Q: The site on YfcL, a protein from Catenovulum agarivorans, poses a mixed chemical problem. Greasy side chains lie among many acidic ones, with an arginine close by, so a binder must bury oil and answer charge on the same small surface. What does a 78-residue minibinder bring to it at the start?
Target sequence: MADAQAYLDKIESKLDQLNETCSDDMLFVIGYLRGHIMLSAGYLEMDGQFEIEAINQATEASLNKAIEAGELEEQDQKYVWDLWAELTQL
Starting binder sequence: MNVEERFELIREILEVEYGLEVMPPTSDESESFEYEFFMFVVKDPPKGLVVPLKGALEILVGRKKKGKAVINVKYPRQ

A: Its strands and loops cover several helices and a loop of the target. Binder Lys64 forms a salt bridge with target Glu73 and Asp76, and Lys68 and Val70 lie against target Phe28. Met39 covers Tyr32 and Leu39, Phe33 sits by Glu45 and Met46, and Leu60 rests on Arg34. Every structure here, and every change in binding, is a computed prediction and not a measurement. Each round alters the parent, meaning the best design so far.

Q: The first round makes one change in a binder loop, Phe33Leu. What happens?

A: Predicted binding is essentially unchanged, so the parent keeps Phe33. Phe33 packs against target Glu45 and Met46, and its backbone hydrogen-bonds to Glu45. Leu33 keeps the packing but loses that bond. Presumably one greasy side chain stands in for another here.

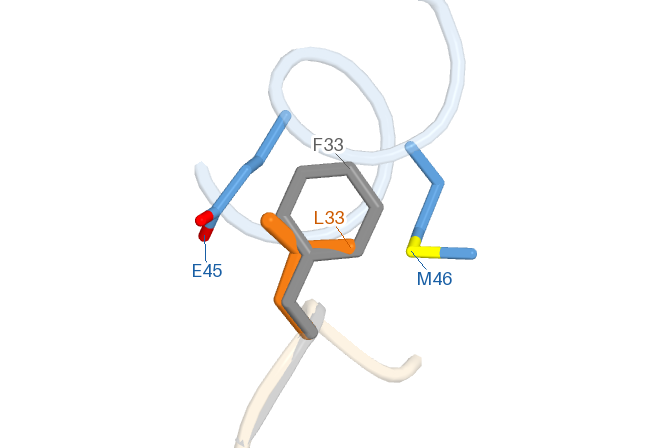
Phe33Leu in close-up, with the old side chain gray, the new one orange, and target residues Glu45 and Met46 blue. Dashes in these pictures mark polar contacts in a single prediction; the discussion ignores those that don't recur across predictions.

Q: Next is Glu29Pro, also a single change, in the loop just before the first strand. How does it fare?

A: Stronger predicted binding, and Pro29 carries forward. Glu29 offers a backbone hydrogen bond to target Tyr43; Pro29 has only slight contact with Leu39. The gain therefore doesn't come from new contacts at this position. One possible reason is that proline's rigidity suits the loop, though the contacts can't confirm it. Nearby, Thr26 now also packs on Ala66.

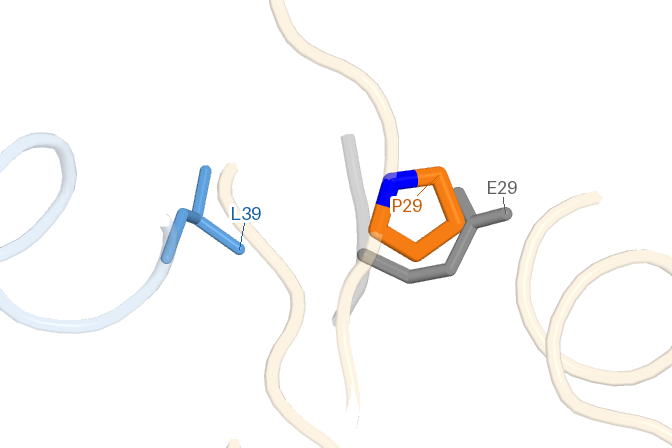
Glu29Pro in close-up, with target residue Leu39.

Q: On that parent, three changes come together: Ser32Leu in the first strand, Phe37Gln in the second and Leu60Glu in the third. What is the result?

A: Predicted binding is stronger again, and all three changes join the parent. Ser32 has little contact, while Leu32 packs against target Ala41, Gly42, Glu45 and Phe50. Gln37 stays on Met38 and its side chain hydrogen-bonds to that residue's backbone. Glu60 still lies on Arg34 but now forms a salt bridge with it, and hydrogen-bonds to Asn19. Opposite charges meeting at Arg34 probably help, but the round can't divide the credit. Phe33 also shifts, from Glu45 and Met46 to Gln5 and Phe50.

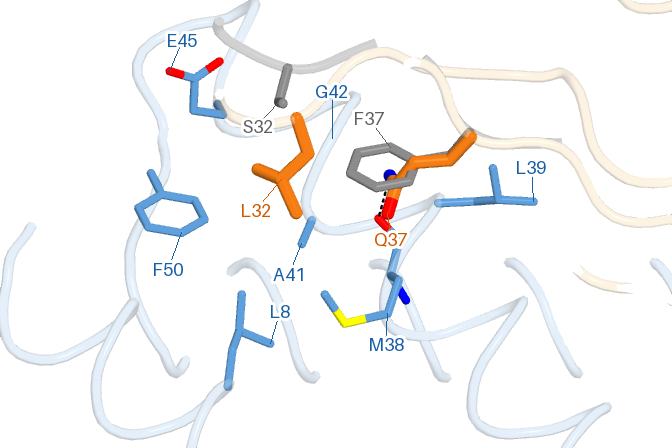
Ser32Leu and Phe37Gln in close-up, with target residues Leu8, Met38, Leu39, Ala41, Gly42, Glu45 and Phe50.

Q: Now Ser27Leu goes into the loop, with Glu60Trp and Gly62Trp on the third strand. What does the prediction say?

A: Much weaker predicted binding; the parent stays. Leu27 gains packing on target His36 and Leu39, and Trp62 reaches Asn19, Leu27 and Gly31, where Gly62 had only light contact. Trp60, however, holds no steady contact, so the salt bridge to Arg34 is gone. Losing that charge pairing is a likely part of the cost, though three changes are mixed here.

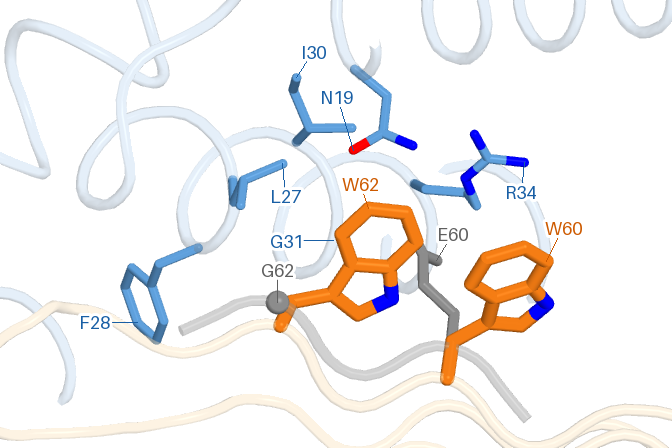
Gly62Trp and Glu60Trp in close-up, with target residues Asn19, Leu27, Phe28, Ile30, Gly31 and Arg34.

Q: Four changes follow: Thr26Glu, Phe33Ser and Lys65Ser in loops, and Lys68Asn in the fourth strand. Does the parent change?

A: No, since predicted binding is weaker. Thr26 hydrogen-bonds to target Glu71; Glu26 packs on Ala66, Ala69 and Glu71 without that bond. Ser33 gives up Gln5 and Phe50 for a backbone hydrogen bond to Glu45. Ser65 loses packing on Asp24, and Asn68 loses both the packing on Phe28 and the bond to Glu71's backbone. A plausible reason is that two positive charges leave an acidic surface while a negative one arrives.

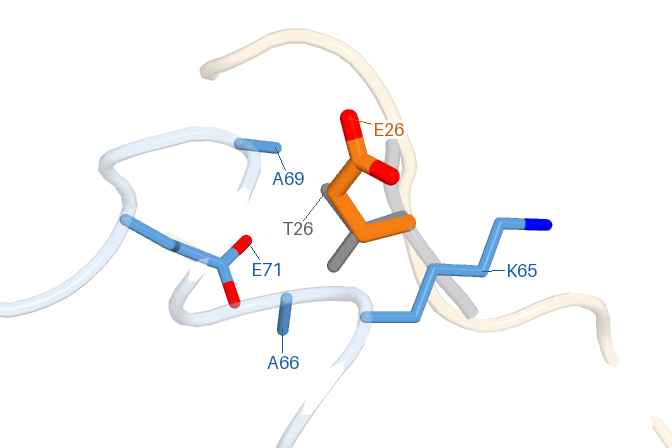
Thr26Glu in close-up, with target residues Lys65, Ala66, Ala69 and Glu71.

Q: What about Phe33Leu with Lys64Glu, Lys68Gln and Ala69Trp, the last two on the fourth strand?

A: The round comes out with much weaker predicted binding and is dropped. Lys64 has a salt bridge with target Asp76; Glu64 still packs on Phe28 but sets like charge beside that aspartate. Repulsion there is a reasonable inference for part of the loss. Gln68 keeps both of Lys68's contacts, Leu33 leaves Gln5 and Phe50, and Trp69 touches Phe28 as lightly as Ala69 does.

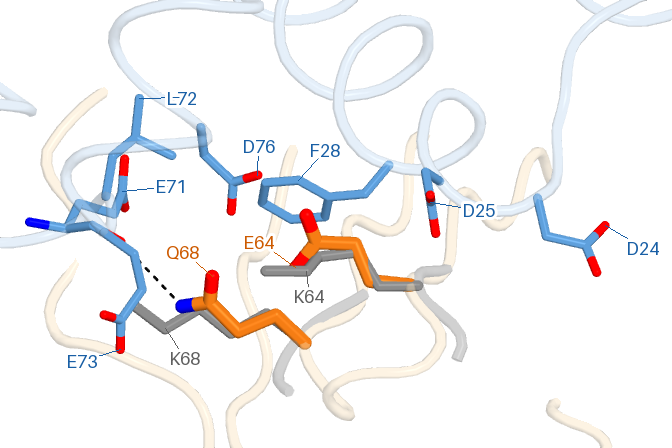
Lys64Glu and Lys68Gln in close-up, with target residues Asp24, Asp25, Phe28, Glu71, Leu72, Glu73 and Asp76.

Q: Then Pro29Ile, Leu32Met, Glu60Val and Arg77His are tried together. Residues 29 and 77 are in loops, 32 and 60 in strands. How do they do?

A: Predicted binding is much weaker, and the parent stands. The model settles on no reliable placement, so there are no new contacts to compare. In the parent, Leu32 packs around Phe50 and Glu60 pairs with Arg34, while Pro29 and Arg77 have only light contact. Valine can't carry Glu60's charge, which may contribute, but the round doesn't isolate it.

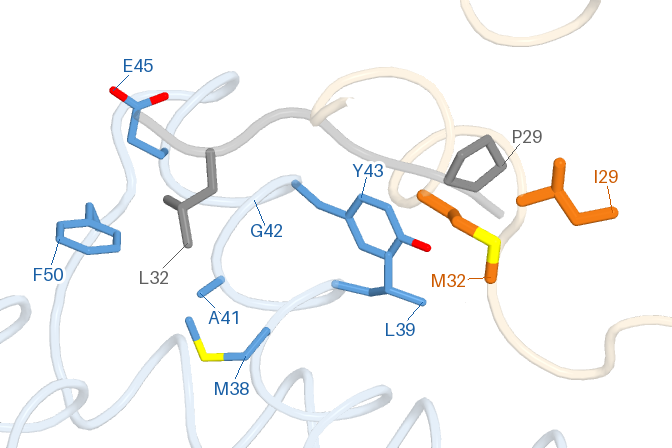
Leu32Met and Pro29Ile laid onto the earlier design's pose, with target residues Met38, Leu39, Ala41, Gly42, Tyr43, Glu45 and Phe50.

Q: The next set is Ser27Glu, Leu32Ser, Gln37Tyr and Glu60Leu. Is it better or worse?

A: Worse: predicted binding is weaker, and nothing carries forward. Glu27 packs on target His36 and Leu39 but brings like charge close to Glu71. Ser32 loses the packing on Ala41 and Phe50, Tyr37 trades Met38 for Gly42, and Leu60 lies on Arg34 without a salt bridge. Thr26 also loses its contacts with Glu71. Unfavorable charge at both Glu71 and Arg34 is the likeliest explanation.

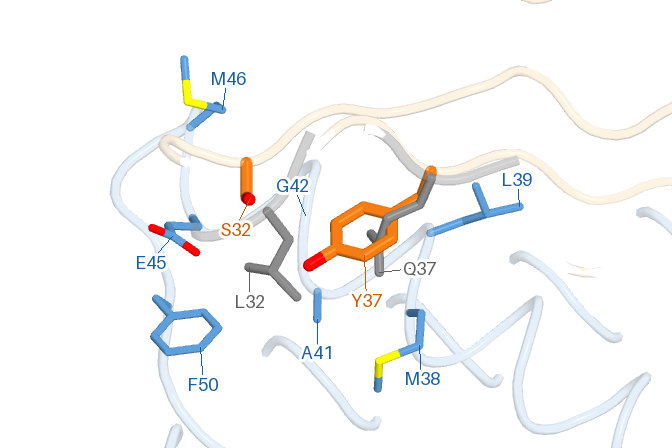
Leu32Ser and Gln37Tyr in close-up, with target residues Met38, Leu39, Ala41, Gly42, Glu45, Met46 and Phe50.

Q: Leu32Ser returns, this time with Ser27Thr and Lys65Ser. What does this round show?

A: No real difference in predicted binding, so the parent is kept. Ser32 again loses the packing around Phe50, and Ser65 loses Asp24. In exchange, Thr27 packs on target Leu39, and Phe33 moves back to Glu45 and Met46. Those gains may offset the losses. Leu32 therefore isn't shown to be essential.

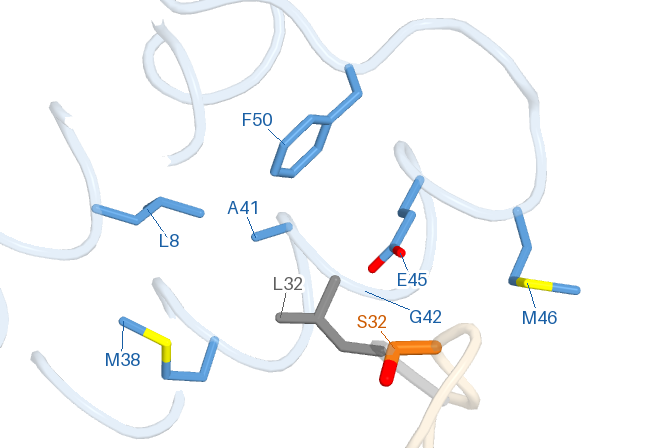
Leu32Ser in close-up, with target residues Leu8, Met38, Ala41, Gly42, Glu45, Met46 and Phe50.

Q: Three positions change next: Phe33Met in the loop, Met39Phe in the second strand and Lys68Met in the fourth. What follows?

A: Much weaker predicted binding, and the parent remains. No dependable pose emerges, so the new side chains can't be placed. At stake are Phe33's packing on target Gln5 and Phe50, Met39's on Gly35, His36 and Leu39, and Lys68's contacts with Phe28 and Glu71. Methionine has no charge or hydrogen-bonding group to match lysine's, which may matter near Glu71, but the changes aren't separated.

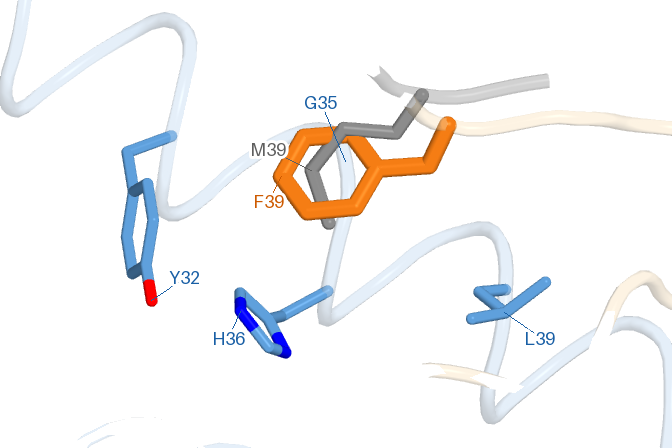
Met39Phe in close-up, with target residues Tyr32, Gly35, His36 and Leu39.

Q: What does Arg63Lys do alone, in the third strand?

A: It leaves predicted binding about where it was, and the parent keeps Arg63. Both side chains make the same light contact with target Asp24, Leu27 and Phe28. Both are also positively charged, which probably explains the tie.

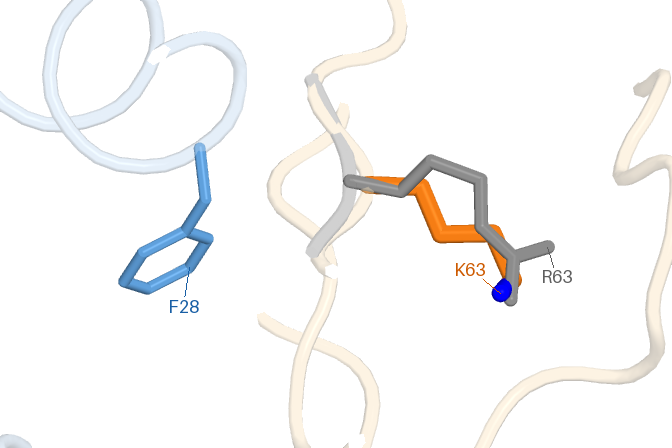
Arg63Lys in close-up, with target residue Phe28.

Q: And Ala69Phe alone, in the fourth strand?

A: This single change makes predicted binding much weaker, and it is discarded. Phe69 touches target Phe28 no more than Ala69 does. Elsewhere, Asp28 loses its backbone hydrogen bond to Tyr43, and Lys64 loses packing on Asp76. The contacts don't fully explain so large a drop; the ring's bulk may be poorly accommodated.

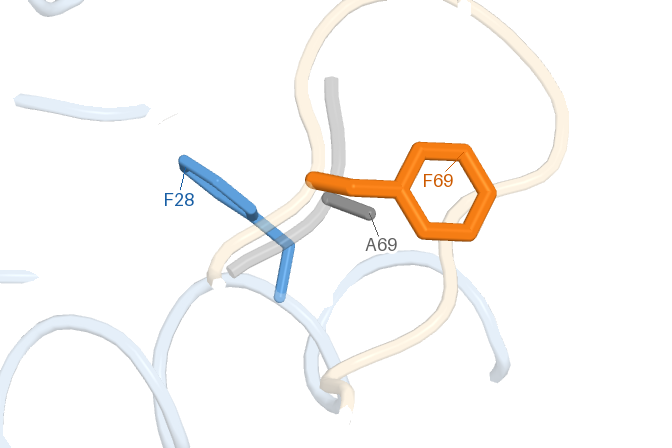
Ala69Phe in close-up, with target residue Phe28.

Q: Leu32Lys, Lys68Arg and Arg77Met come as a set. What is the outcome?

A: Predicted binding is weaker, so the parent is unchanged. Yet the contacts look respectable. Lys32 hydrogen-bonds to target Gln5 and still packs on Ala41, Gly42 and Phe50, and Arg68 adds Glu73 and a bond to Gly70's backbone. Met77 has no steady contact, but Arg77 had little. These contacts don't explain the loss.

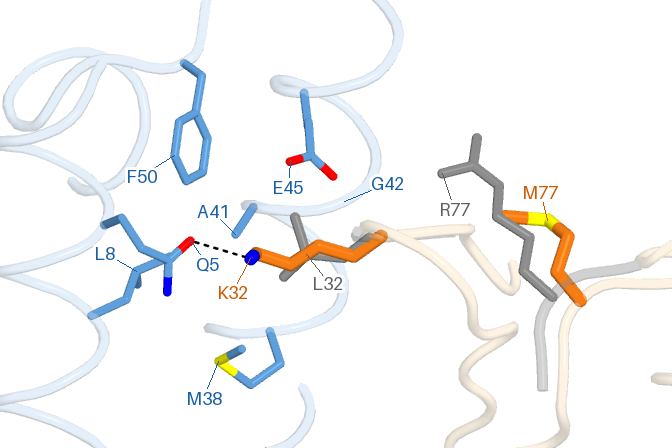
Leu32Lys and Arg77Met in close-up, with target residues Gln5, Leu8, Met38, Ala41, Gly42, Glu45 and Phe50.

Q: Phe33Leu is now tested alone in the current parent. Does it behave as it did in the starting design?

A: Not this time: predicted binding is weaker, and Phe33 stays. In this parent Phe33 packs on target Gln5 and Phe50, and Leu33 gives that up for a backbone hydrogen bond to Glu45. Losing ring contact with Phe50 is the probable reason. The same change can matter more once its surroundings differ.

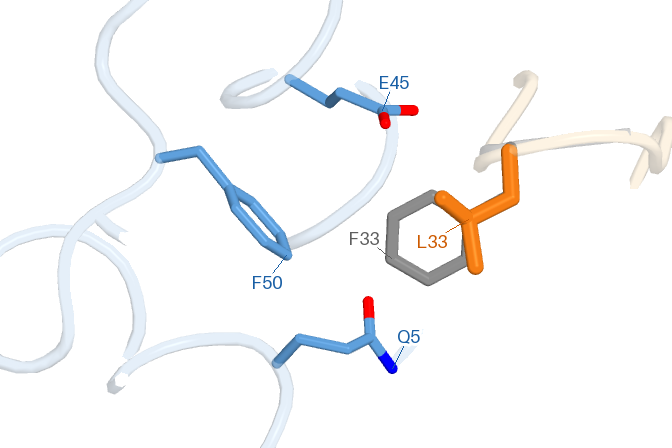
Phe33Leu in close-up, with target residues Gln5, Glu45 and Phe50.

Q: How does Lys64Gln fare as a single loop change?

A: About equal in predicted binding, so the parent keeps Lys64. Gln64 still packs on target Phe28 and swaps the salt bridge with Asp76 for a hydrogen bond. A neutral polar group seems adequate there. Lys68 loses its bond to Glu71's backbone in this model, without a visible penalty overall.

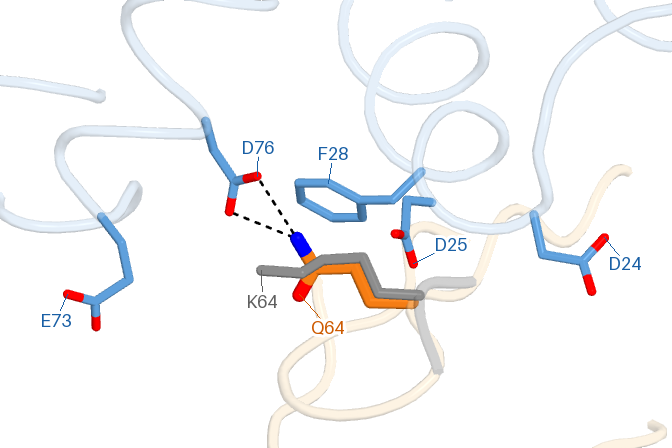
Lys64Gln in close-up, with target residues Asp24, Asp25, Phe28, Glu73 and Asp76.

Q: Pro29Ile comes back, with Ser30Asn in the first strand and Val70Tyr in the fourth. What is predicted?

A: Much weaker binding is predicted, and the parent holds. Again no trustworthy pose appears. In the parent, Ser30 hydrogen-bonds to the backbone of target Leu39, and Val70 packs on Phe28, Gly31 and Tyr32. Tyrosine's extra size may not fit where valine does, but with three changes and no pose that is only a guess.

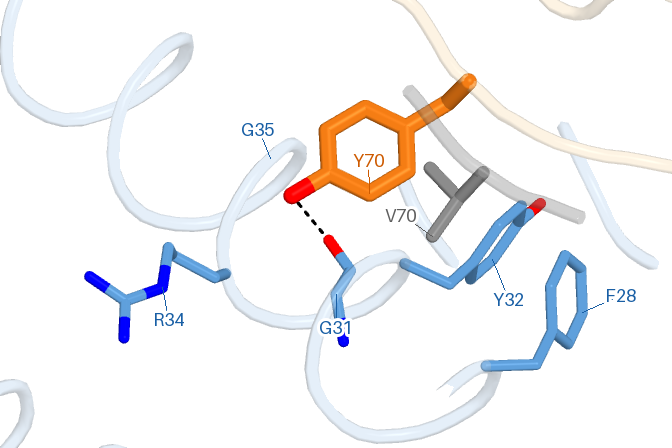
Val70Tyr in close-up, with target residues Phe28, Gly31, Tyr32, Arg34 and Gly35.

Q: Four changes arrive together: Asp28Glu, Phe33Tyr and Arg77Lys in loops, and Gln37Leu in the second strand. Do they move the parent?

A: They do: predicted binding is stronger, and all four carry forward. Tyr33 keeps the packing on target Gln5 and Phe50 and adds a hydrogen bond from its backbone to Glu45. Glu28 keeps its backbone bond to Tyr43, Leu37 keeps Met38 but loses the side-chain bond, and Lys77 has no steady contact. Retaining an aromatic ring at 33 probably helps, though the gain belongs to the set.

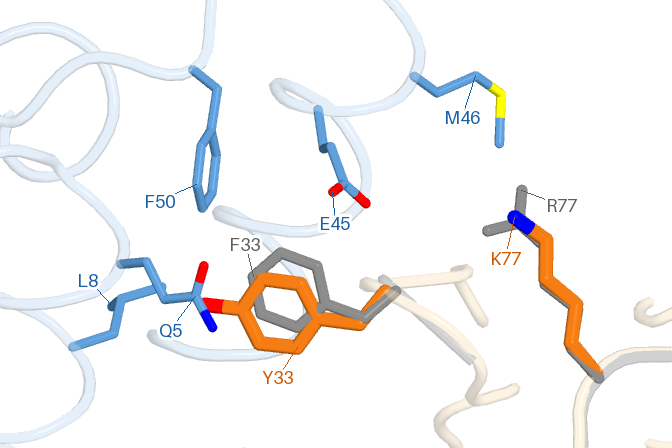
Phe33Tyr and Arg77Lys in close-up, with target residues Gln5, Leu8, Glu45, Met46 and Phe50.

Q: On this parent, Glu31Asp, Arg63Leu and Lys65Ile are combined. What comes of it?

A: Predicted binding is much weaker, and the parent stays. The model finds no convincing pose. All three original residues have only light contact, with Arg63 and Lys65 near target Asp24. Replacing two positive charges with greasy side chains beside acids is a likely problem, although Glu31Asp is mixed in.

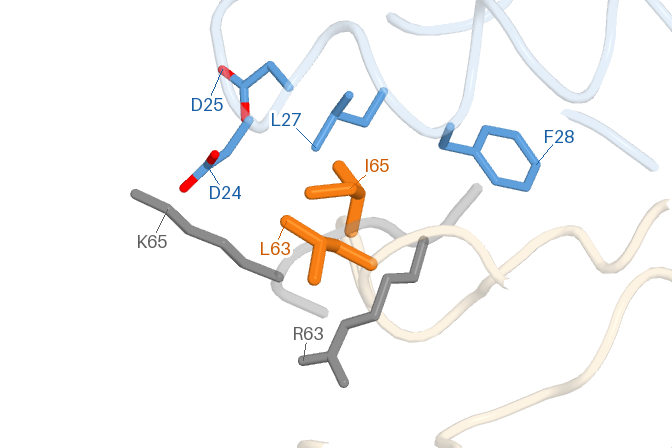
Lys65Ile and Arg63Leu in close-up, with target residues Asp24, Asp25, Leu27 and Phe28.

Q: Which design ends up best, and how does it differ from the start?

A: The parent from the round with Tyr33 is the overall best, with much stronger predicted binding than the start. It carries Asp28Glu, Glu29Pro, Ser32Leu, Phe33Tyr, Phe37Leu, Leu60Glu and Arg77Lys.
Final binder sequence: MNVEERFELIREILEVEYGLEVMPPTSEPSELYEYELFMFVVKDPPKGLVVPLKGALEIEVGRKKKGKAVINVKYPKQ

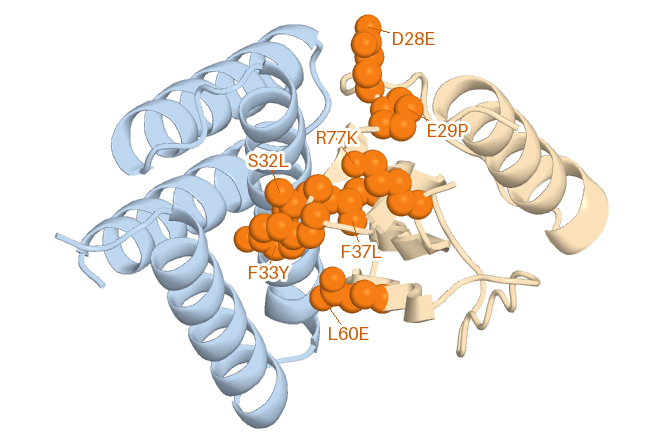
The whole final complex, with the target pale blue, the binder pale orange, and the side chains that differ from the start as orange spheres.

Q: What, then, does this target want from a binder?

A: The predictions favor greasy contacts framed by well-placed charge. Along target Phe28, Tyr32 and Leu39, the final design uses Val70, Val41 and Met39. The larger rings tried at 70 and 39 appear only in much weaker rounds, always with other changes. Position 69 has the clearest warning: keep it small, because phenylalanine alone is costly.

Near Phe50, an aromatic residue at 33 is favored. Leucine there is neutral in the starting design but weaker in the later parent. Leu32 adds packing, yet serine can tie in one combination, so its value remains open.

Charge should answer charge. Glu60 suits Arg34, and the rounds that replace it all do worse, though never by that change alone. Facing Asp76, position 64 accepts lysine or glutamine; glutamate appears only in a much weaker mixture. Arginine and lysine are interchangeable at 63, near Asp24. Lys68 spans Phe28 and Glu71's backbone, but its substitutes are tested only in mixtures.

Smaller polar contacts complete the interface: Thr26 to Glu71, Ser30 to Leu39's backbone, and Asn72 to Gly31's backbone, the last never varied. Pro29 is favored on its own evidence, while isoleucine there occurs only in two much weaker mixtures. The main things to avoid are added negative charge beside Glu71 or Asp76, and bulk at 69.